# Minibinder variants against a flavin reductase like domain-containing protein

The target was a flavin reductase like domain-containing protein from Saccharothrix.

Target sequence: MSEQPSPENHRTRFRSAMRHLPTSVVIAAGMAGDQPIGMLIGSFTSVSLSPLLVGFLGDHGSKTLVRLLELDLWTFSVLADDDTITPGAFCGPLHERFDQVKWSISPLGTPMIDNAVVSLHCRKHSTVEAGDHDLVLAEVLDITDPDPLRRPLVFAEGRMTGLAPR

Starting binder sequence: PTRADLRAMTFPQVMREYKKAWRAALANGLRMSEAEKRLLLDIHGRLHFHAQYDPGYTLDATDEIPDSD

In silico complex, binder last:
Amino acid sequence: MSEQPSPENHRTRFRSAMRHLPTSVVIAAGMAGDQPIGMLIGSFTSVSLSPLLVGFLGDHGSKTLVRLLELDLWTFSVLADDDTITPGAFCGPLHERFDQVKWSISPLGTPMIDNAVVSLHCRKHSTVEAGDHDLVLAEVLDITDPDPLRRPLVFAEGRMTGLAPR
Amino acid sequence: PTRADLRAMTFPQVMREYKKAWRAALANGLRMSEAEKRLLLDIHGRLHFHAQYDPGYTLDATDEIPDSD
């Protein structure tokens, strides 16, 4: 047995391990002129209470990330467990992502997903290089209050799913 | 395709299944049975997994994958 696994073996073990970590399913979105642009992210997290910061990790190869980083304002929409449309739409080409999704303009002028569990309206704060990703930080300026009847969509064990039945 | 079928597919193969399922959903005015909704989510989960953890694959590269064989 090799004393040290190859890089490919390490990445395979890493991916297998990460299947066990549940993550959120969130749309990061902004307005480029009149065009809503956005991407689905799985790395959304709270970062700080003073100031109020959230963050996500964006792949350097993402063309949508490049477009989002040119903007100052974003909305993060936490997707609901019964939303099959938004995840499907966001697998497609950038210009088609919002075509079949119900969305509206937030108080900051950013696109938010109408049936989200909760939406956070933010200003870009800073970015930090993190290997093949950027850690993108945003300051929370406003919140569209959660819908108490909606439960979040979750990504776990390689599957988009909901929370256990109540 | 079954969930097991999707796990065995490469990223381009799963993207082809996505295009097929999404086009079918659009043709039906996004009216989907529960089974069709589950399939679309399972397809997206496989794409999301590849985009998150497989180097060289992002959802923004979808235009490079042919619509059919």
């Amino acid at each position: 047995m090799s004393e040290q696994p190859s890089p490919e073996n390490h990445r395979t073990r890493f991916r297998s391990a990460m299947r066990h970590l549940p993550t959120s399913v969130v749309i990061a979105a902004g307005m480029a002129g009149d065009q809503p642009i956005g991407m689905l992210i799985g790395s959304f997290t709270s970062v700080s209470l003073s100031p109020l910061l959230v963050g996500f990790l964006g792949d350097h190869g993402s063309k949508t990330l490049v477009r989002l980083l040119e903007l100052d304002l974003w909305t993060f929409s936490v997707l609901a467990d019964d939303d099959t449309i938004t995840p499907g739409a966001f697998c497609g080409p950038l210009h088609e992502r919002f075509d079949q999704v119900k969305w509206s303009i937030s108080p900051l002028g950013t696109p938010m997903i109408d049936n989200a569990v909760v939406s956070l309206h933010c200003r870009k704060h800073s970015t930090v290089e993190a290997g093949d990703h950027d850690l993108v930080l945003a300051e929370v300026l406003d919140i569209t209050d959660p819908d108490p009847l909606r439960r979040p969509l979750v990504f776990a064990e390689g599957r988009m799913t909901g929370l256990a039945p109540r | 395709p079954t969930r097991a079928d999707l796990r065995a597919m490469t990223f381009p193969q799963v993207m082809r299944e996505y295009k097929k399922a999404w086009r079918a959903a659009l043709a039906n005015g996004l009216r989907m049975s529960e089974a069709e909704k589950r399939l679309l989510l399972d397809i997206h989960g496989r794409l999301h997994f590849h985009a998150q953890y497989d180097p060289g694959y992002t959802l923004d590269a979808t235009d490079e994958i042919p619509d059919s064989d």

All structures and effects on binding described here were predicted by computation, and none was measured.

## The third helix and its flanking regions

Step 1, D54W, weakened predicted binding relative to the starting design, the first incumbent. Binder D54, in the loop after the third helix, had formed a salt bridge with target R15. With tryptophan there, the binder could not be placed reliably on the target, leaving open whether the lost charge or the added bulk mattered.

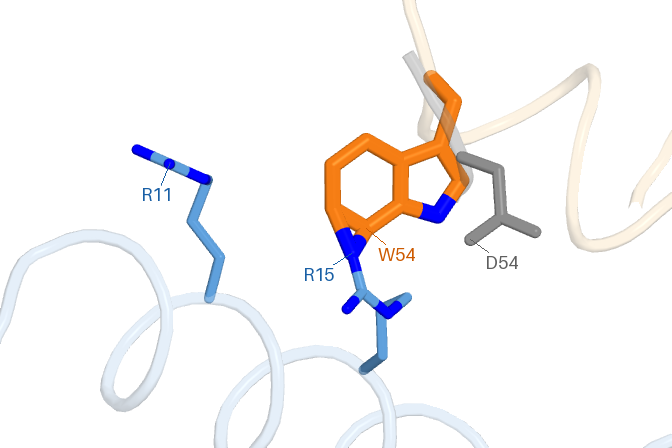
D54W near target R11 and R15, with the old side chain in gray, the new one in orange and target residues in blue. The close-ups each come from a single predicted structure, whose polar contacts are dashed; the text goes by what most predictions agree on, which may be fewer bonds.

Step 2, L30I, scored far below the incumbent. From the loop before the third helix, the leucine had rested against target I85 and Q100; the variant had no dependable binding geometry. Isoleucine is as large and about as hydrophobic as leucine, so its branching next to the backbone may have suited this loop poorly.

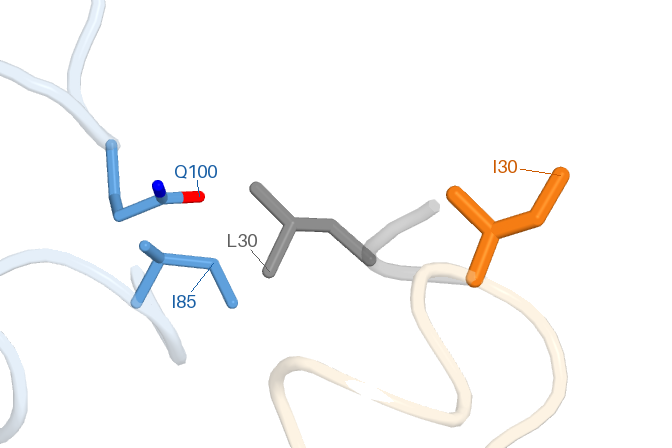
L30I beside target I85 and Q100.

In step 3, H48V/D60H made the modelled interaction much weaker. Binder H48, on the third helix, had lain against target F155 and M160. Binder D60, on the fourth, had formed hydrogen bonds with target S62 and T64 and with the backbone of K63 and T64, plus a salt bridge with R97. Histidine would probably sustain that network poorly, but the variant's placement was uncertain and the two edits were not separated.

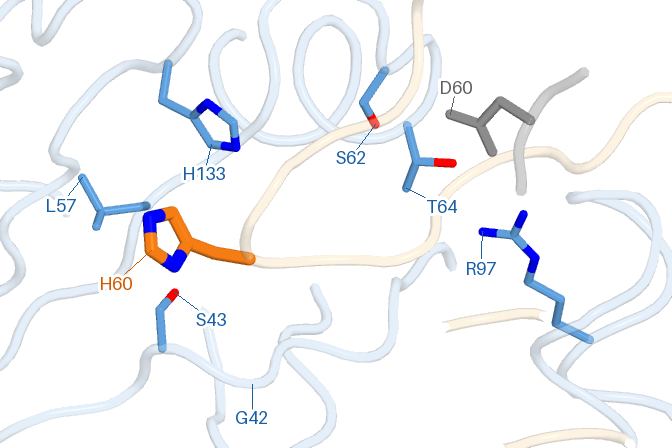
D60H, with the variant laid onto the earlier design's pose, near target S62, T64, R97 and H133.

Step 4, G45F, was predicted to impair binding severely. This third-helix glycine had grazed target F155, G158 and M160, and the variant yielded no trustworthy complex. The helix probably approached the target too closely here to leave room for an aromatic ring.

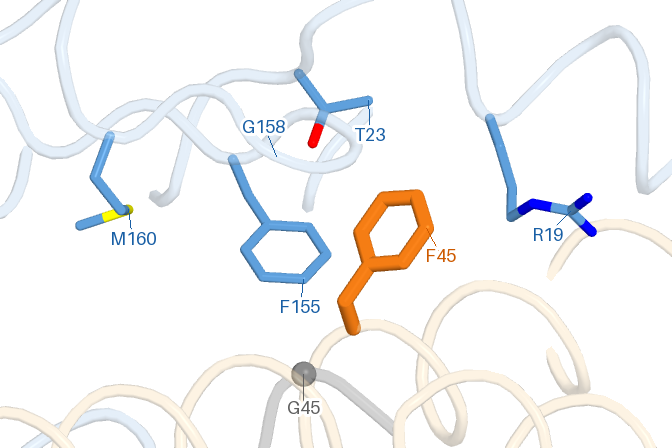
G45F among target R19, T23, F155, G158 and M160.

Step 5, D54S, scored about level with the starting design, which remained the incumbent. Serine gave up the salt bridge with target R15 and formed no lasting contact in its place. The bridge therefore appeared dispensable, suggesting that the penalty for D54W came from the size or character of tryptophan.

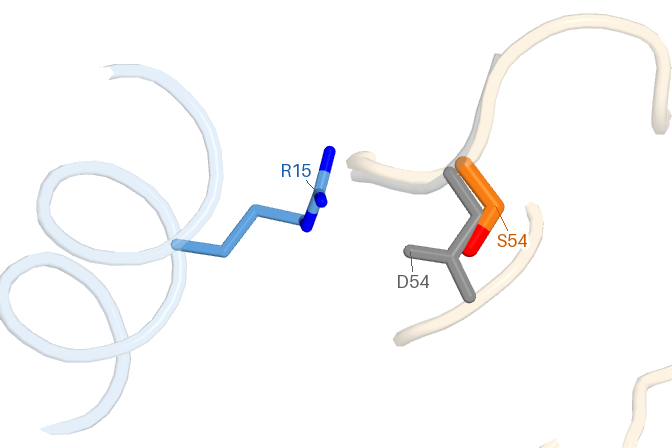
D54S beside target R15.

## The first helix

Step 6, R7E, scored above the incumbent and was carried forward. The arginine had made no persistent contact with the target, whereas the glutamate formed a salt bridge with target R19. That residue also lay near the binder's positively charged R46, so an acidic side chain plausibly improved the local balance of charge.

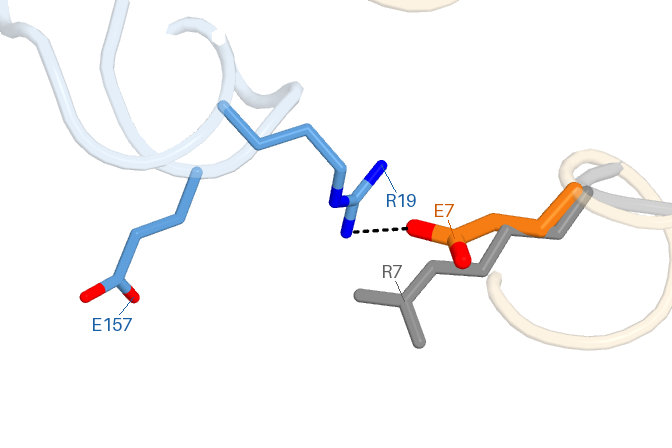
R7E near target R19 and E157.

## The loop facing target I85 and Q100

With L30G in step 7, predicted binding was weaker than for the R7E incumbent. Glycine kept only a glancing contact with target I85 and none with Q100, and binder L41 lost its contact with target M160. Removing the leucine side chain may thus have loosened packing beyond the loop itself.

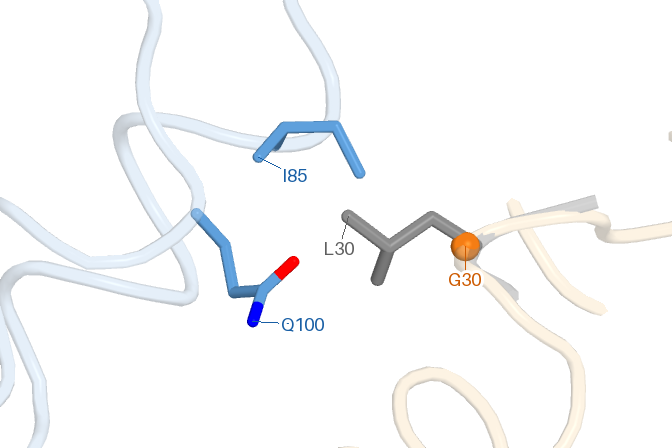
L30G near target I85 and Q100.

Step 8, L30T, also scored below the incumbent. The smaller, more polar threonine held neither target I85 nor Q100. New contacts elsewhere, from binder W22 to target I85 and from binder L59 to target C91, did not compensate. Together, the substitutions at position 30 suggested that both the reach and the shape of leucine mattered.

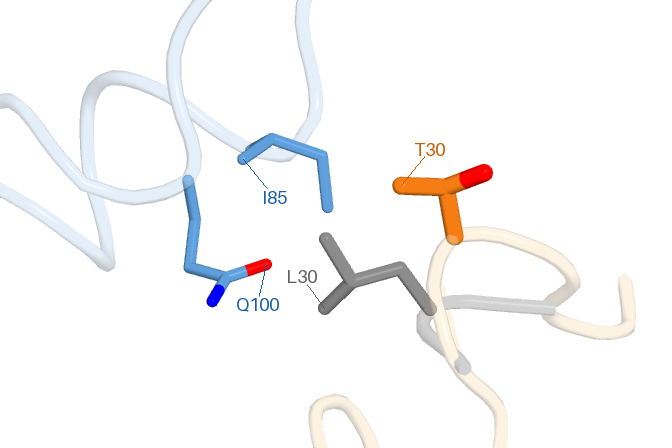
L30T alongside target I85 and Q100.

## The fourth helix and the loop before it

Predicted binding was far weaker after step 9, L26K/D60I. Binder L26, on the second helix, had leaned on target Q100, while D60 had engaged target S62, K63, T64 and R97. No reliable arrangement emerged for the variant. Isoleucine can supply neither the side-chain hydrogen bonds nor the charge of aspartate, although L26K may have shared in the loss.

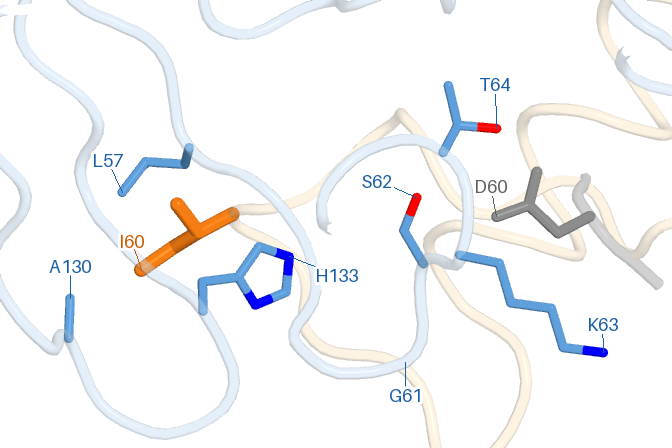
D60I, with the variant superimposed on the earlier design's pose, near target G61, S62, K63 and T64.

Step 10, T62M, left the modelled interaction essentially unchanged and was not kept. The fourth-helix threonine had hydrogen-bonded to the backbone of target C91 and touched G92. Methionine lost the bond but lay against both target G92 and P93, apparently an even exchange of polar for nonpolar contact.

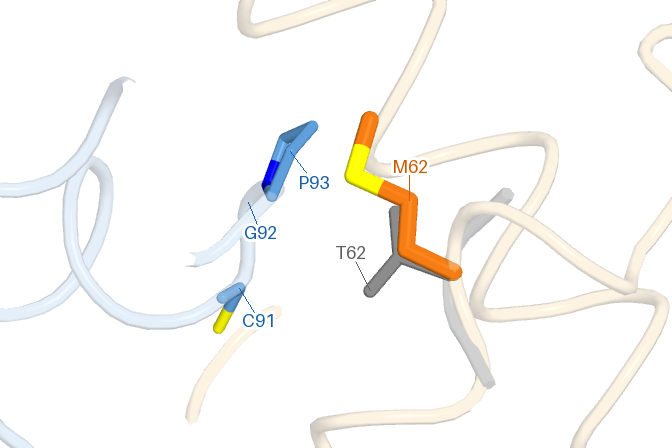
T62M next to target C91, G92 and P93.

Step 11, Y57V, was predicted to improve binding and joined R7E in the incumbent. Tyrosine and valine alike only brushed target D59 from this loop position, so direct contacts did not explain the gain. Elsewhere, binder H48 gained contact with target L40 and binder T58 with target S62, while binder R46 came near the like-charged target R15. The smaller residue may have let the binder settle differently.

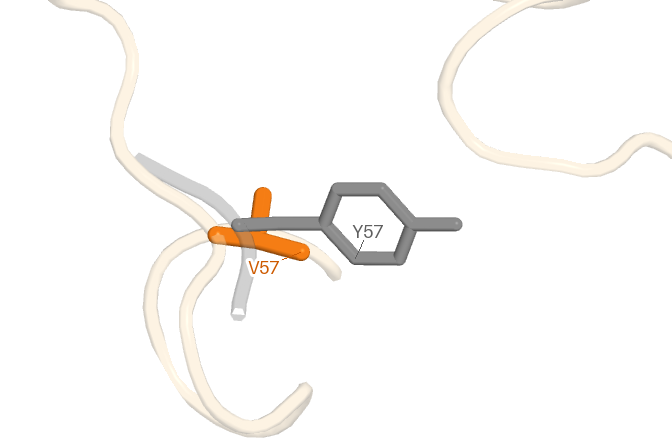
Y57V, with no target residue close enough to be drawn.

In step 12, D60N weakened the modelled interaction. Asparagine touched target M39, S62 and T64 and made a backbone-to-backbone hydrogen bond with K63. However, the hydrogen bonds to target S62 and T64 disappeared, and the salt bridge with R97 became a hydrogen bond. Binder T62 also lost its hold on target C91 and G92, as did binder H48 on target L40. Because asparagine is close to aspartate in size, the result pointed to a need for the charged carboxylate.

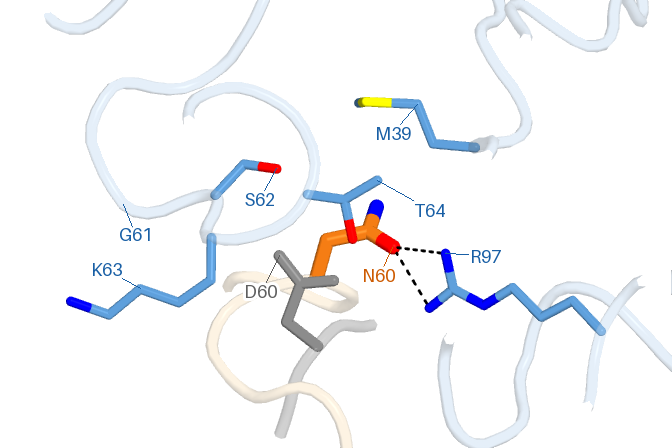
D60N among target M39, S62, K63, T64 and R97.

## The helical faces around target C91 and M160

Step 13, M15Y, gave stronger predicted binding and was retained. The second-helix methionine had only skimmed target C91, whereas tyrosine formed a hydrogen bond with its backbone. A rigid ring tipped with a hydroxyl appeared well suited to reaching that main chain. The gain came despite lost contacts between binder H48 and target L40, and between binder T58 and target D59 and S62.

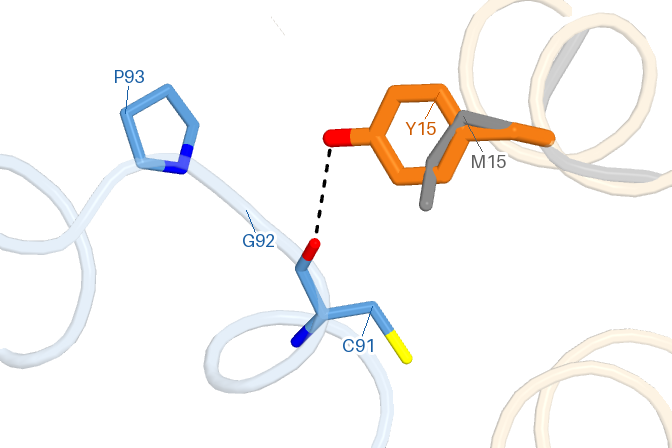
M15Y beside target C91, G92 and P93.

Step 14, H44V/H48L, scored above the incumbent and replaced it. On the third helix, V44 kept the histidine's contacts with target P87 and C91 but not those with L40 and M160, and L48 still lay against target F155 and M160. Binder Q52 newly met target G42 and hydrogen-bonded to its backbone, and binder T58 regained target D59. Aliphatic side chains plausibly matched this largely nonpolar surface better than histidines did, though neither edit could be credited alone.

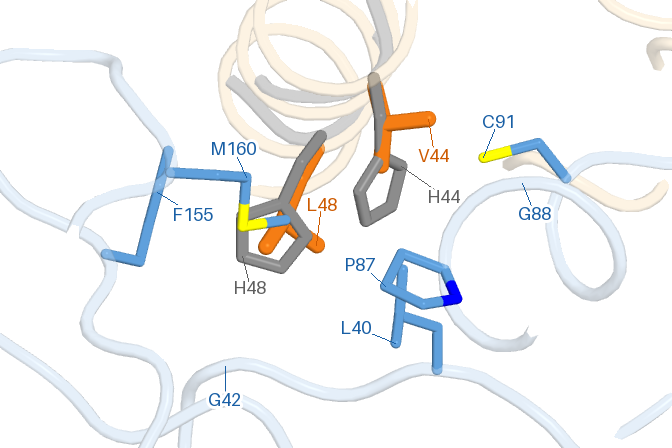
H44V/H48L with target L40, G42, P87, C91, F155 and M160.

V44I, in step 15, made no appreciable difference to predicted binding, and valine stayed. Isoleucine reached target G88 and M160 in addition to P87 and C91. Meanwhile, binder W22 traded target Q100 for I85, and binder L41 lost target P87. The larger side chain seemed to redistribute the packing without improving it.

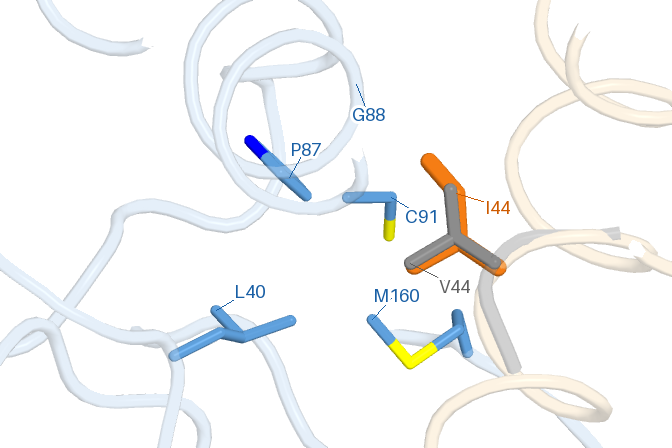
V44I among target L40, P87, G88, C91 and M160.

## The fourth helix near target K63 and P93

Step 16, D60L, was predicted to impair binding. Leucine made no sustained target contact, forfeiting the hydrogen bonds to target S62, K63 and T64 and the salt bridge with R97. This agreed with D60N and with both paired edits that removed the aspartate: the site appeared to prefer a negatively charged hydrogen-bond acceptor.

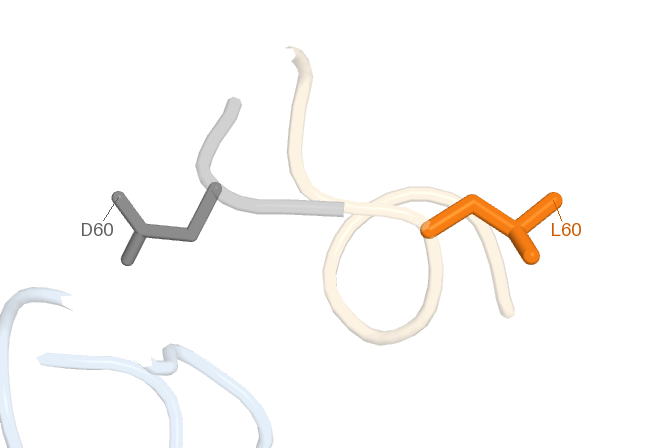
D60L, with the old binder laid onto the new pose and no target residue near enough to be drawn.

Step 17, D63W, scored about the same as the incumbent and was not adopted. The aspartate had made only marginal contact with target P93, and tryptophan found no stable partner. This fourth-helix position probably lay too far toward the edge of the interface for its charge or size to matter much.

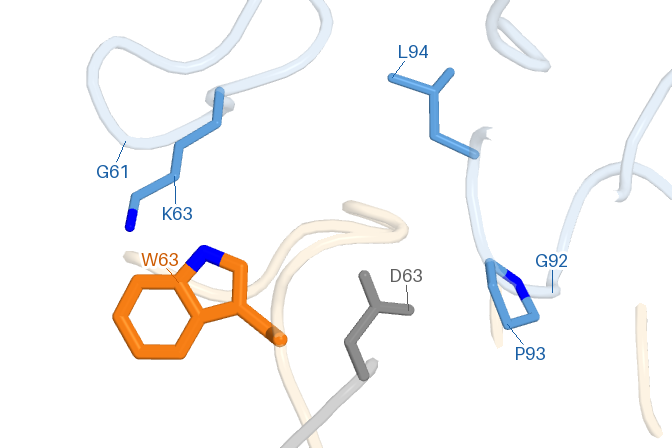
D63W near target G61, K63, G92, P93 and L94.

## The surface around target T84 and G88

In step 18, Y18W/E64R left predicted binding about where it was, and the incumbent stood. On the second helix, W18 preserved the tyrosine's packing against target G88, C91 and G92 and its hydrogen bond to the G88 backbone, but not the bond to G92. On the fourth, R64 came near the like-charged target K63, where glutamate had made no regular contact. Binder V44 gained target M160, while binder Y15 lost its bond to target C91. The edits may each have been neutral or may have offset one another.

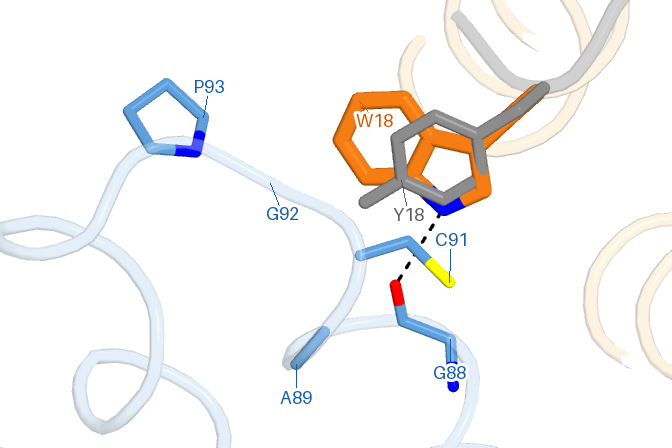
Y18W beside target G88, A89, C91, G92 and P93.

The modelled interaction was about equally strong after step 19, L41Y, which was not carried forward. The third-helix leucine had sat against target T84, P87 and M160. Tyrosine contacted target D83, T84, L153 and M160 and hydrogen-bonded to the backbone of D81 and D83. These additions may have been cancelled by losses along the helix, where binder L48 parted from target M160 and binder Q52 lost its hydrogen bond to target G42.

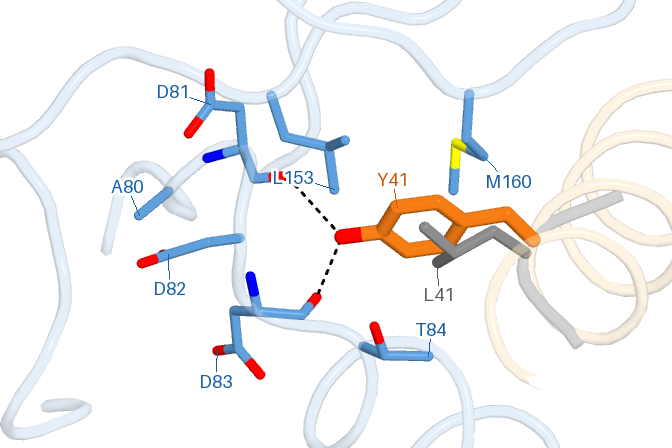
L41Y among target D81, D83, T84, L153 and M160.

## The complete interface

The best design of the series came from step 14. It carried R7E/M15Y/H44V/H48L/Y57V, scored far above the starting design and had a confidently predicted interface.

Final binder sequence: PTRADLEAMTFPQVYREYKKAWRAALANGLRMSEAEKRLLLDIVGRLLFHAQYDPGVTLDATDEIPDSD

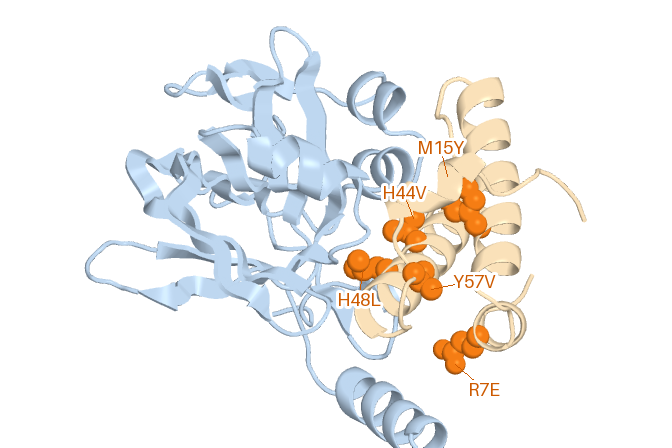
The whole final complex, with the target in pale blue, the binder in pale orange and the side chains that differ from the start as orange spheres.

The predictions favored a nonpolar face on the binder's third helix, with L41, V44, L47, L48 and F49 covering target T84, P87, C91, F155 and M160. Valine at 44 with leucine at 48 was preferred to the pair of histidines, while isoleucine at 44 or tyrosine at 41 was tolerated without benefit. On the second helix, binder Y18 and W22 lay over the region around target G88, and tyrosine was favored over methionine at 15, where it reached the backbone of target C91. Leucine at binder position 30, against target I85 and Q100, outscored every replacement tried.

Around this core, the predictions favored aspartate at binder position 60 for target S62, K63, T64 and R97, and glutamate at 7 opposite target R19. Valine was preferred to tyrosine at 57 for reasons the contacts left unclear, and the salt bridge from position 54 appeared optional. The changes to avoid, by these predictions, were a bulky ring in place of binder G45 or D54, a shortened or β-branched residue at 30, and loss of the carboxylate at 60.